# Reshaping a nanobody against an RNA methyltransferase domain

The starting design was a 126-residue nanobody with no reliably predicted position on its target, an RNA 2-O ribose methyltransferase substrate binding domain-containing protein from the Parcubacteria group. All structures and binding effects here were computed, and none was measured.

Target sequence: MLEKSVLKHLTKLKLKKNRKEELEFVVEGLKGVNDALTSAMEVILVVIDGKLRDEKDFVDIIKKAENKGVAVTYCGRQDIDKIKDTETFSGILAVIAQRNSTLDNFDDGPIICLEDINDPGNLGTIIRTADWFGFKNILLSSDTVDVYNPKTVRSTMGSVFHLNFFKTANLFQTLEKIKKEYEYKLYALDLNGEDYKKIKSENKVVYIFGSESHGISPDIEKIVDKSYTIPGQGKAESLNVAVSAAIIMSHLS

Starting nanobody: QVQLQESGGGLVQAGGSLTLSCAVSGLTSSIRVMGWFRQAPGKEREFVAAIYVYLGVTYYTDSVKGRFTISRDNAKNTVFLQMNSLKPEDTAVYYCAALGPRQGFSITDPEEYDYWGQGTQVTVSS

Predicted starting complex, target first:
Amino acid sequence: MLEKSVLKHLTKLKLKKNRKEELEFVVEGLKGVNDALTSAMEVILVVIDGKLRDEKDFVDIIKKAENKGVAVTYCGRQDIDKIKDTETFSGILAVIAQRNSTLDNFDDGPIICLEDINDPGNLGTIIRTADWFGFKNILLSSDTVDVYNPKTVRSTMGSVFHLNFFKTANLFQTLEKIKKEYEYKLYALDLNGEDYKKIKSENKVVYIFGSESHGISPDIEKIVDKSYTIPGQGKAESLNVAVSAAIIMSHLS
Amino acid sequence: QVQLQESGGGLVQAGGSLTLSCAVSGLTSSIRVMGWFRQAPGKEREFVAAIYVYLGVTYYTDSVKGRFTISRDNAKNTVFLQMNSLKPEDTAVYYCAALGPRQGFSITDPEEYDYWGQGTQVTVSS
Repeated sequence: MLEKSVLKHLTKLKLKKNRKEELEFVVEGLKGVNDALTSAMEVILVVIDGKLRDEKDFVDIIKKAENKGVAVTYCGRQDIDKIKDTETFSGILAVIAQRNSTLDNFDDGPIICLEDINDPGNLGTIIRTADWFGFKNILLSSDTVDVYNPKTVRSTMGSVFHLNFFKTANLFQTLEKIKKEYEYKLYALDLNGEDYKKIKSENKVVYIFGSESHGISPDIEKIVDKSYTIPGQGKAESLNVAVSAAIIMSHLS
Repeated sequence: QVQLQESGGGLVQAGGSLTLSCAVSGLTSSIRVMGWFRQAPGKEREFVAAIYVYLGVTYYTDSVKGRFTISRDNAKNTVFLQMNSLKPEDTAVYYCAALGPRQGFSITDPEEYDYWGQGTQVTVSS
């Protein structure tokens, strides 16, 4: 059974405003917790279902947490409904400190820019794909879903621990700054534009993906240097944004 | 601004006990970790213990596990270090420290901590 203060704190982290205030987030599942413990991220606490503490995979991860000096505590049946993120609790979660990233902390290289991506699954898939192809820098509009949303975190399959994120209050102003002060080109990926196969891989480019419903906002279109598209041959009206991002990133790597 | 003031140090016989306290003033609700460090003459400052203020989880260096206990009274903004079974090797100046959320990458690294007290001397006679 969790201490009352711990249970209260874990429940608070389900809400975006509290994750932002605490600069913490939660990952659930053996894989996600293992990836967090293997990363450079600060893991604050691992919580394990007490019934599972003697099962092989849980014994192994408890040893890993202890070797890194990370506290392990145990939850009971009463706690599970309040702390679980999924329909059936996977038996383990971890509390992790967020790392703030600003524009100045981005690595050298291309930037993947996401405007109004509101599905956690799509965001998580894009993050995982970016990690796979070596794109380190993710710029997010304010209306994009929270990177530390539990479903997004799960969908990244650990990649959330490896990339730089900046969620800007004003995407237009941020893109103008990147273009003018850092000398980046802005390339839009939407339904209108030149064939994406014509894009040459360059280090100082922002690749901008817009919402599935609206595409890229009109203000941003006015400052874009070039627009590119993935040509279709069939009857589908568009691709899923995560699939589109994967095709583009694969071409550029 | 955060200000930290230690108290409770002094001279004690080996095997004895002391309780150090750290009064926190000006503390913002964003302080994530409170810690104790110590520095013996001619040695570098070393991690002793830390507590995450909201989760209540505690961490200890190996040499003090089972002998020292860190705790916090949230109502009084005070952190305590209960030191039992003291040894001459525990002789040092003990420092209270605080770490904000944006800089909590390693709780055992003194360079991560934003705020420090002035220290209190603990001397354990043999």

Residues are numbered sequentially along each chain, without an antibody numbering scheme. A script chose the swaps, making each variant from the parent, the best design up to that point. CDR1, CDR2 and CDR3 are the nanobody's binding loops.

## 1. Y52S/L55M/G104N/F105M

With Y52S/L55M in CDR2 and G104N/F105M in CDR3, the predicted grip was looser than before. Two aromatic rings were removed, but neither design settled into a dependable pose, so contacts could not explain the decline.

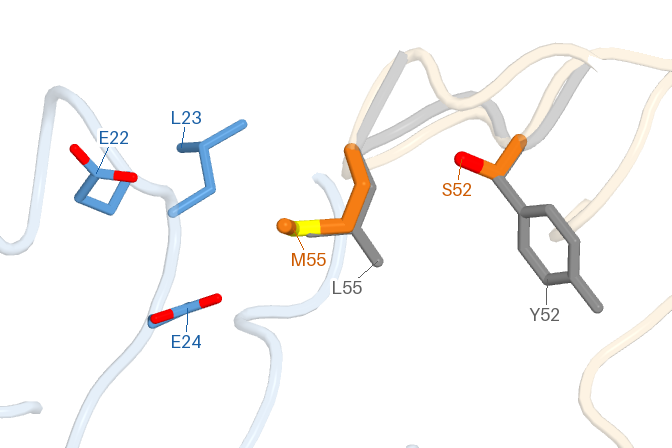
L55M and Y52S near target Glu22, Leu23 and Glu24, with the old binder laid onto the new pose (old side chains gray, new ones orange, target residues blue). Only one of the repeated predictions is pictured each time, with dashes for its possible hydrogen bonds; the text goes by what most predictions agree on, which may be fewer bonds.

## 2. V57A

V57A made the binder superior to its parent in predicted binding. A credible pose emerged, with Ala57 in CDR2 resting against the target's Ile44. Trimming valine to a single methyl group may have let the loop approach this hydrophobic strand residue more closely. This variant became the parent.

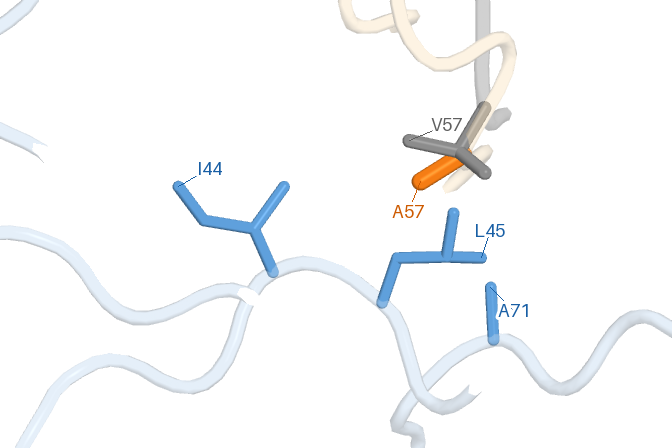
V57A beside target Ile44, Leu45 and Ala71.

## 3. Y54R

The Y54R variant's modelled binding was judged worse. Tyr54 in CDR2 had packed against the target's helical His9 and hydrogen-bonded through its backbone to Ser5. With arginine, the pose became uncertain. A long, flexible, charged chain was perhaps a poor substitute for a ring beside that histidine.

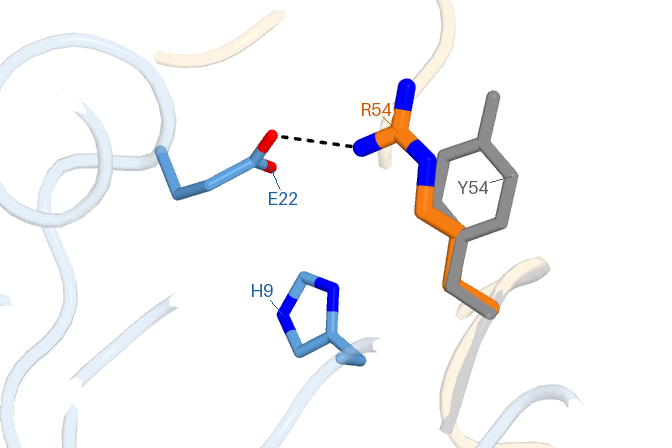
Y54R with target His9 and Glu22.

## 4. R32Y/L55I/Q103Y

After R32Y/L55I/Q103Y, the binder was expected to bind far more loosely, and it had no clear pose. Arg32 in CDR1 had formed a salt bridge with target Glu22, while Leu55 had nestled against target His9, Ile44, Leu45 and Val95. Gln103 in CDR3 had packed on the target's Leu23 and Gln98 through Asn100, hydrogen-bonding to the backbone of Arg99 and Ser101. With three contact points changed together, none could be singled out.

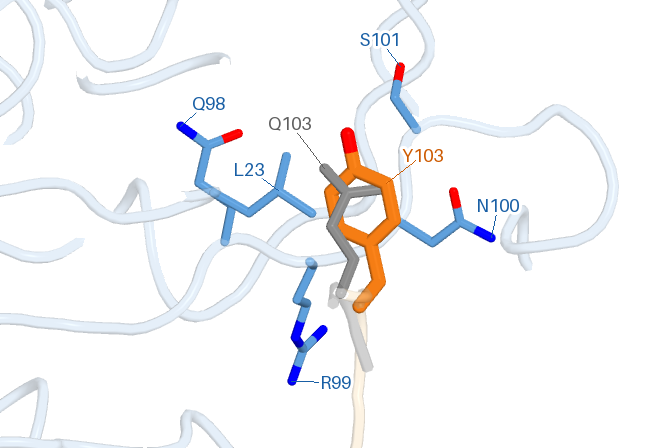
Q103Y among target Leu23, Gln98, Arg99, Asn100 and Ser101.

## 5. G104N

G104N was beneficial for predicted binding. Gly104 in CDR3 had only grazed target Gln98. Asn104 made a backbone-to-backbone hydrogen bond with it, packed on Arg99 and hydrogen-bonded to the backbone of Asn100. The binder's Phe105 also reached target Glu42, although Gln103 lost its contacts with Arg99 and Asn100. Asparagine's small amide probably suited the exposed backbone of this target loop, and the swap was kept.

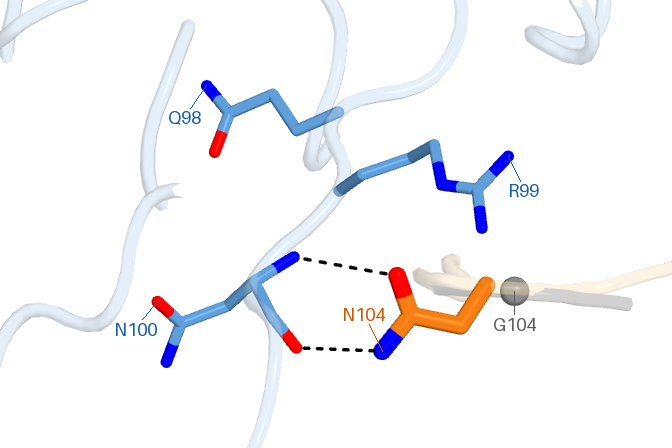
G104N beside target Gln98, Arg99 and Asn100.

## 6. P101M/N104W

The computed effect of P101M/N104W was a large decrease in binding, and the pose became unreliable. Both CDR3 residues had touched the target: Pro101 at Glu21, Glu22 and Leu23, and Asn104 at Gln98 through Asn100. Bulky tryptophan may have disrupted asparagine's hydrogen bonds, or losing proline may have loosened the loop.

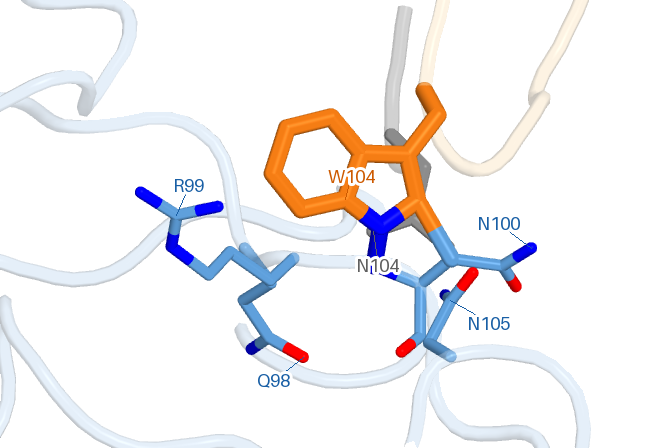
N104W with target Gln98, Arg99, Asn100 and Asn105.

## 7. L55F/Y59V/P101K/R102L

The L55F/Y59V/P101K/R102L variant's predicted grip was far looser, with no trustworthy pose. Besides altering the packing residues Leu55 and Pro101, it removed CDR2's Tyr59, which had hydrogen-bonded to the backbone of target Val43 and Ile44 and packed on Gly69 and Val70. Arg102 in CDR3 had only brushed target Leu23 and Ala97. Any of the four swaps could have contributed.

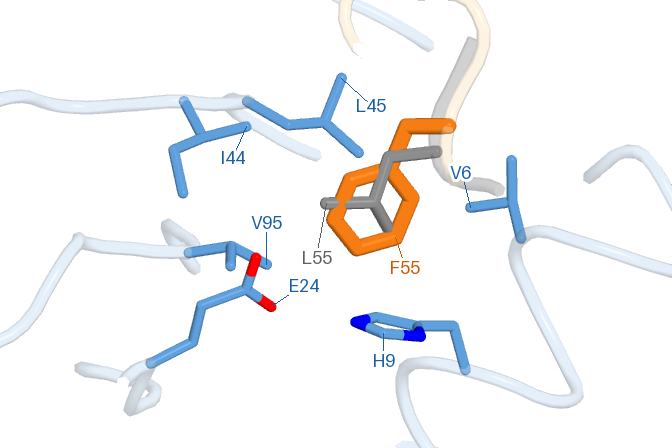
L55F among target Val6, His9, Glu24, Ile44, Leu45 and Val95.

## 8. L55I

L55I alone made the binder far inferior to the parent in modelled binding. Ile55 still packed on target His9, Ile44 and Leu45 but no longer reached Val95, while the binder's Asn104 gained packing on target Asn100. Isoleucine branches closer to the backbone than leucine and may have filled this patch less well, though so modest a contact change hardly explained so large a drop.

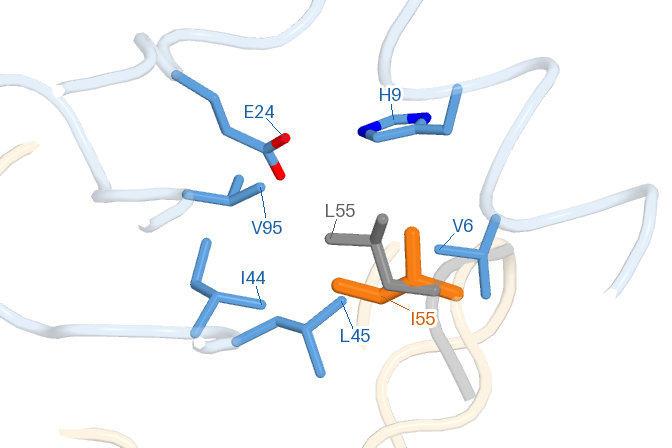
L55I among target Val6, His9, Glu24, Ile44, Leu45 and Val95.

## 9. R32Y/Y54F/A57R/P101H

Predicted binding for R32Y/Y54F/A57R/P101H was judged much worse, and no firm pose remained. The swaps removed Arg32's salt bridge to target Glu22 and altered the residues facing target His9, Ile44 and Glu21 through Leu23. Arginine at binder position 57 was a plausible problem, since shrinking that residue had helped, but it was not tested alone.

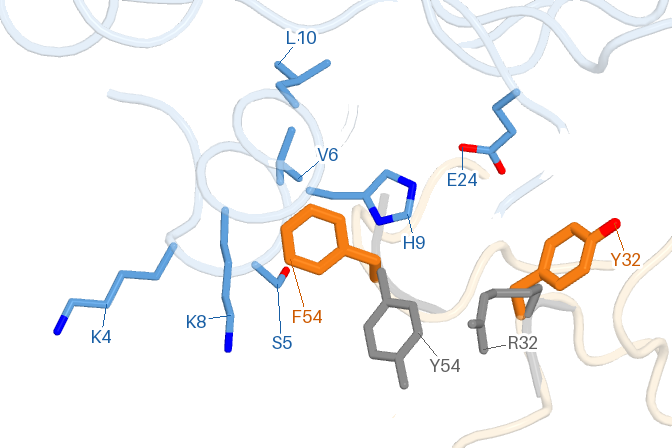
Y54F and R32Y near target Ser5, His9 and Glu24, with the variant laid onto the earlier design's pose.

## 10. Y54H/Y59I/S106R

After Y54H/Y59I/S106R, the binder was predicted to bind more tightly. His54 kept a ring against target His9 but lost the bond to Ser5. Ile59 gave up tyrosine's hydrogen bonds and only skimmed target Gly69. In CDR3, where Ser106 had made no lasting contact, the longer Arg106 hydrogen-bonded to the backbone of target Ala40. The binder's Leu55 also gained target Val6. These gains may have outweighed the losses, and all three swaps were carried forward.

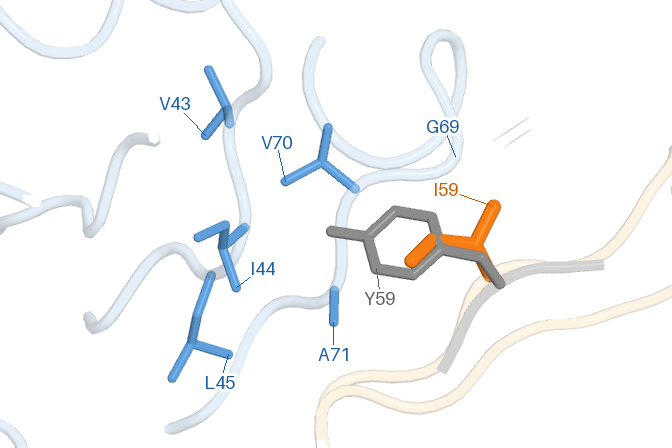
Y59I with target Val43, Ile44, Leu45, Gly69, Val70 and Ala71.

## 11. P101K

P101K was roughly neutral for predicted binding. Pro101 had leaned on target Leu23, whereas Lys101 packed on Glu22 and formed a salt bridge with it. The binder's Arg32 shifted its own bridge from Glu22 to Glu24 and hydrogen-bonded to the backbone of Glu22 and Leu23, while Asn104 lost its backbone bond to target Gln98. Gains and losses apparently cancelled, and the parent stayed.

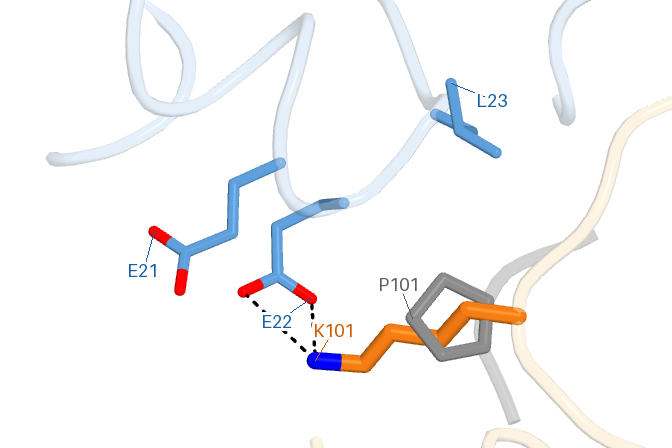
P101K beside target Glu21, Glu22 and Leu23.

## 12. R102L

The computed effect of R102L was a steep decrease in binding. The pose became uncertain even though Arg102 had scarcely met target Leu23 and Ala97, so direct contacts did not account for the result. Its charge or polarity may have supported CDR3's shape or complemented the nearby acidic surface.

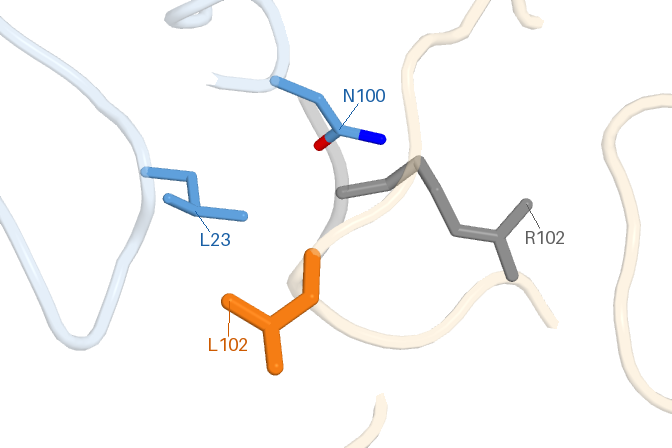
R102L near target Leu23 and Asn100.

## 13. L55I/P101K/Q103L/F105Y

The L55I/P101K/Q103L/F105Y variant's predicted grip was tighter. Ile55 lost target Val6 and Val95, while Lys101 moved from Leu23 to Glu21 and Glu22, hydrogen-bonding to the backbone of Glu21. Leu103 traded a hydrogen bond to target Gln98 for packing that extended from Leu23 and Gln98 to Arg99. Tyr105 kept target Ala97 but left Glu42.

Elsewhere, the binder's Arg32 gained a bond to the backbone of target Glu22 and a salt bridge to Glu24, His54 hydrogen-bonded to Glu24, and Asn104 lost its backbone bond to target Gln98. All four swaps were kept. L55I had been costly alone in an earlier parent, so it was either offset here or dependent on its surroundings.

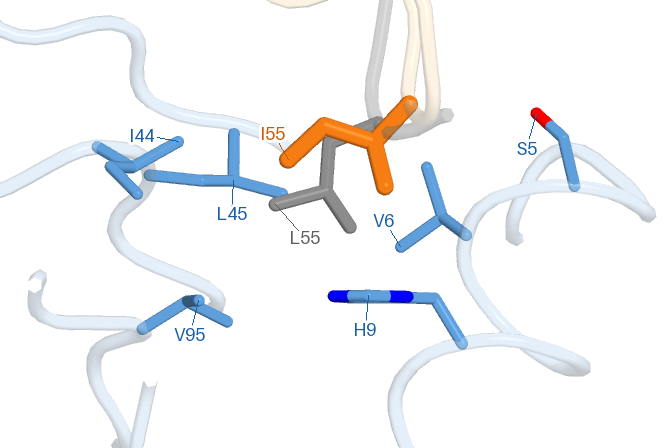
L55I among target Ser5, Val6, His9, Ile44, Leu45 and Val95.

## 14. I59Y/R102K/T108S/E111R

I59Y/R102K/T108S/E111R left the binder on par with the parent in modelled binding. Tyr59 kept target Gly69, adding Val70 and a hydrogen bond to the backbone of Lys68. However, the binder's His54 lost packing on target Glu24, and Lys101 lost its bond to Glu21. Lys102 grazed target Leu23 as arginine had, consistent with a positive charge suiting that position. CDR3 positions 108 and 111 made no steady contact before or after. The parent was retained.

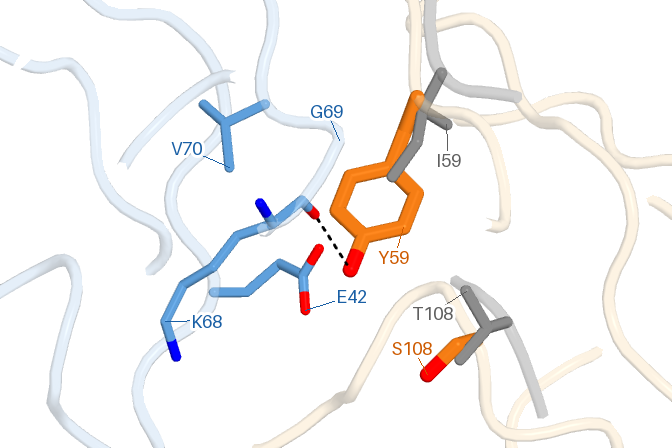
I59Y and T108S with target Glu42, Lys68, Gly69 and Val70.

## 15. H54S/I55L

The H54S/I55L variant's predicted binding was judged worse. Leu55 regained target Val6 and Val95, but Ser54 touched only His9, giving up histidine's packing and hydrogen bond with Glu24. The binder's Arg32 also lost both salt bridges, and Ile59 left target Gly69. Serine was probably too short to sustain the polar network, although the two swaps were not separated.

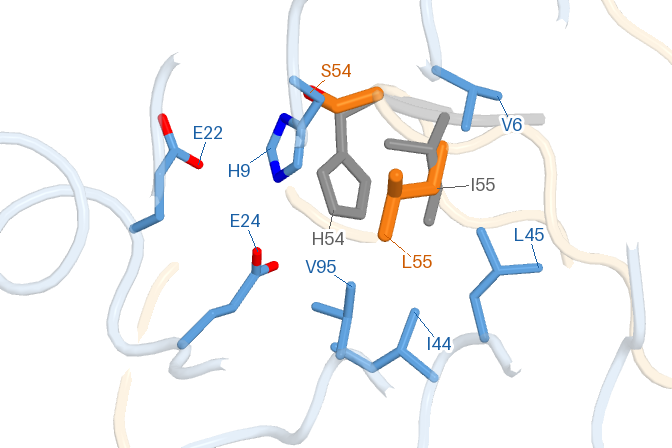
I55L and H54S with target Val6, His9, Glu22, Glu24 and Val95.

## 16. R32E/Y52N

After R32E/Y52N, the binder was expected to bind much more loosely, and its placement was unresolved. Arg32 had bridged target Glu22 and Glu24, so a glutamate there would likely be repelled. Tyr52 in CDR2 had hydrogen-bonded to target Glu42 and packed on Ile44, a span that asparagine might not cover. Either loss could have mattered.

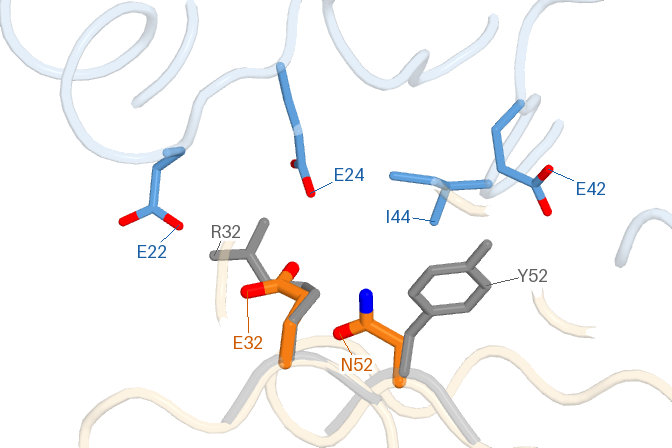
R32E and Y52N near target Glu22, Glu24, Glu42 and Ile44, with the variant laid onto the earlier design's pose.

## 17. R32Y/E112D

R32Y/E112D was beneficial for predicted binding and was adopted. Tyr32 replaced arginine's salt bridges and its bond to the backbone of target Glu22 with a hydrogen bond to Glu24. CDR3 position 112 had no lasting contact in either form. The binder's Thr58 gained a backbone-to-backbone bond with target Ala71, while the His54 packing on Glu24, Ile55 packing on Ile44 and Lys101 bond to Glu21 were lost.

CDR2 may have settled more favorably, but neither swap was isolated. R32Y had appeared in two much poorer variants, a reminder that a combination's outcome says little about each member.

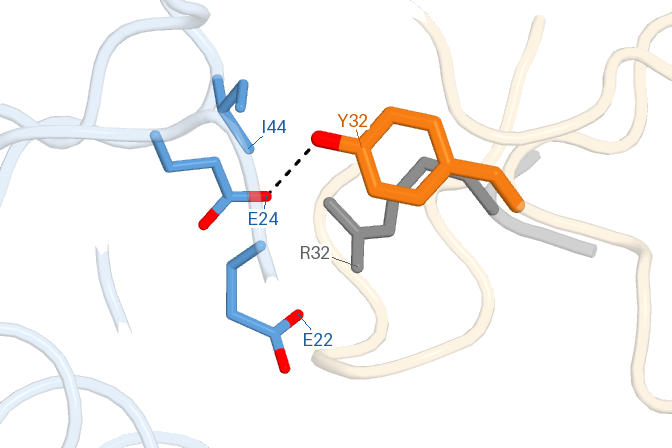
R32Y with target Glu22, Glu24 and Ile44.

## The best design and what the target wants

Variant 17 was the best overall, with a confidently modelled interface and far better predicted binding than the start. It carried R32Y/Y54H/L55I/V57A/Y59I/P101K/Q103L/G104N/F105Y/S106R/E112D.

Final nanobody: QVQLQESGGGLVQAGGSLTLSCAVSGLTSSIYVMGWFRQAPGKEREFVAAIYVHIGATIYTDSVKGRFTISRDNAKNTVFLQMNSLKPEDTAVYYCAALGKRLNYRITDPEDYDYWGQGTQVTVSS

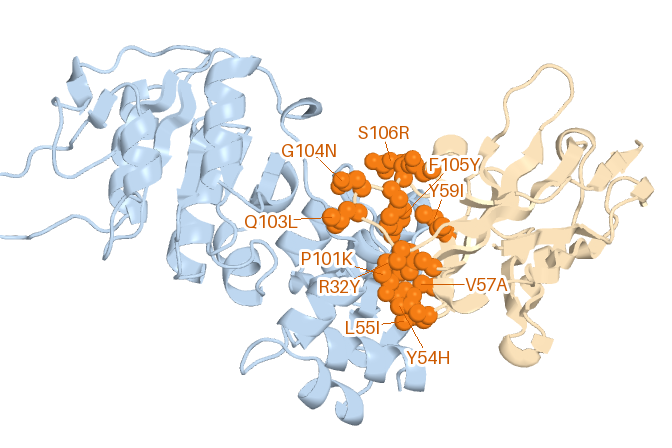
The final complex, with the target pale blue, the binder pale orange and side chains that differ from the start as orange spheres.

In CDR2, the predictions favored hydrophobic packing on the target's Val6, Ile44 and Leu45, shared among Tyr52, an aliphatic residue at 55 and a small alanine at 57. The choice between leucine and isoleucine at 55 appeared to depend on context, and position 59 accepted isoleucine or tyrosine. Alongside, Thr58 and framework Tyr60 paired their backbones with target Ala71 and Gly69, and framework Lys65 bonded to the backbone of Glu66 and Asn67.

At the target's acidic Glu22 and Glu24, the favored design offered hydrogen-bond donors and positive charge. Tyr32 and His54 bonded to Glu24, with the histidine also engaging His9, and Lys101 bridged Glu22.

In CDR3, the predictions favored leucine at 103 against target Leu23, Gln98 and Arg99, asparagine at 104 for the backbone of Asn100, and an aromatic ring at 105 over Ala97 and Glu42. Ile107 also engaged Glu42, and Arg106 reached both it and Ala40, despite lying near the target's like-charged Arg99. Position 102 fared well with arginine or lysine.

The clearest swaps to avoid, each predicted to weaken binding alone, were arginine at 54 and leucine at 102. Glutamate at 32, small polar residues at 52 or 54, arginine at 57 and tryptophan at 104 were also suspect, though they were tested only in combinations.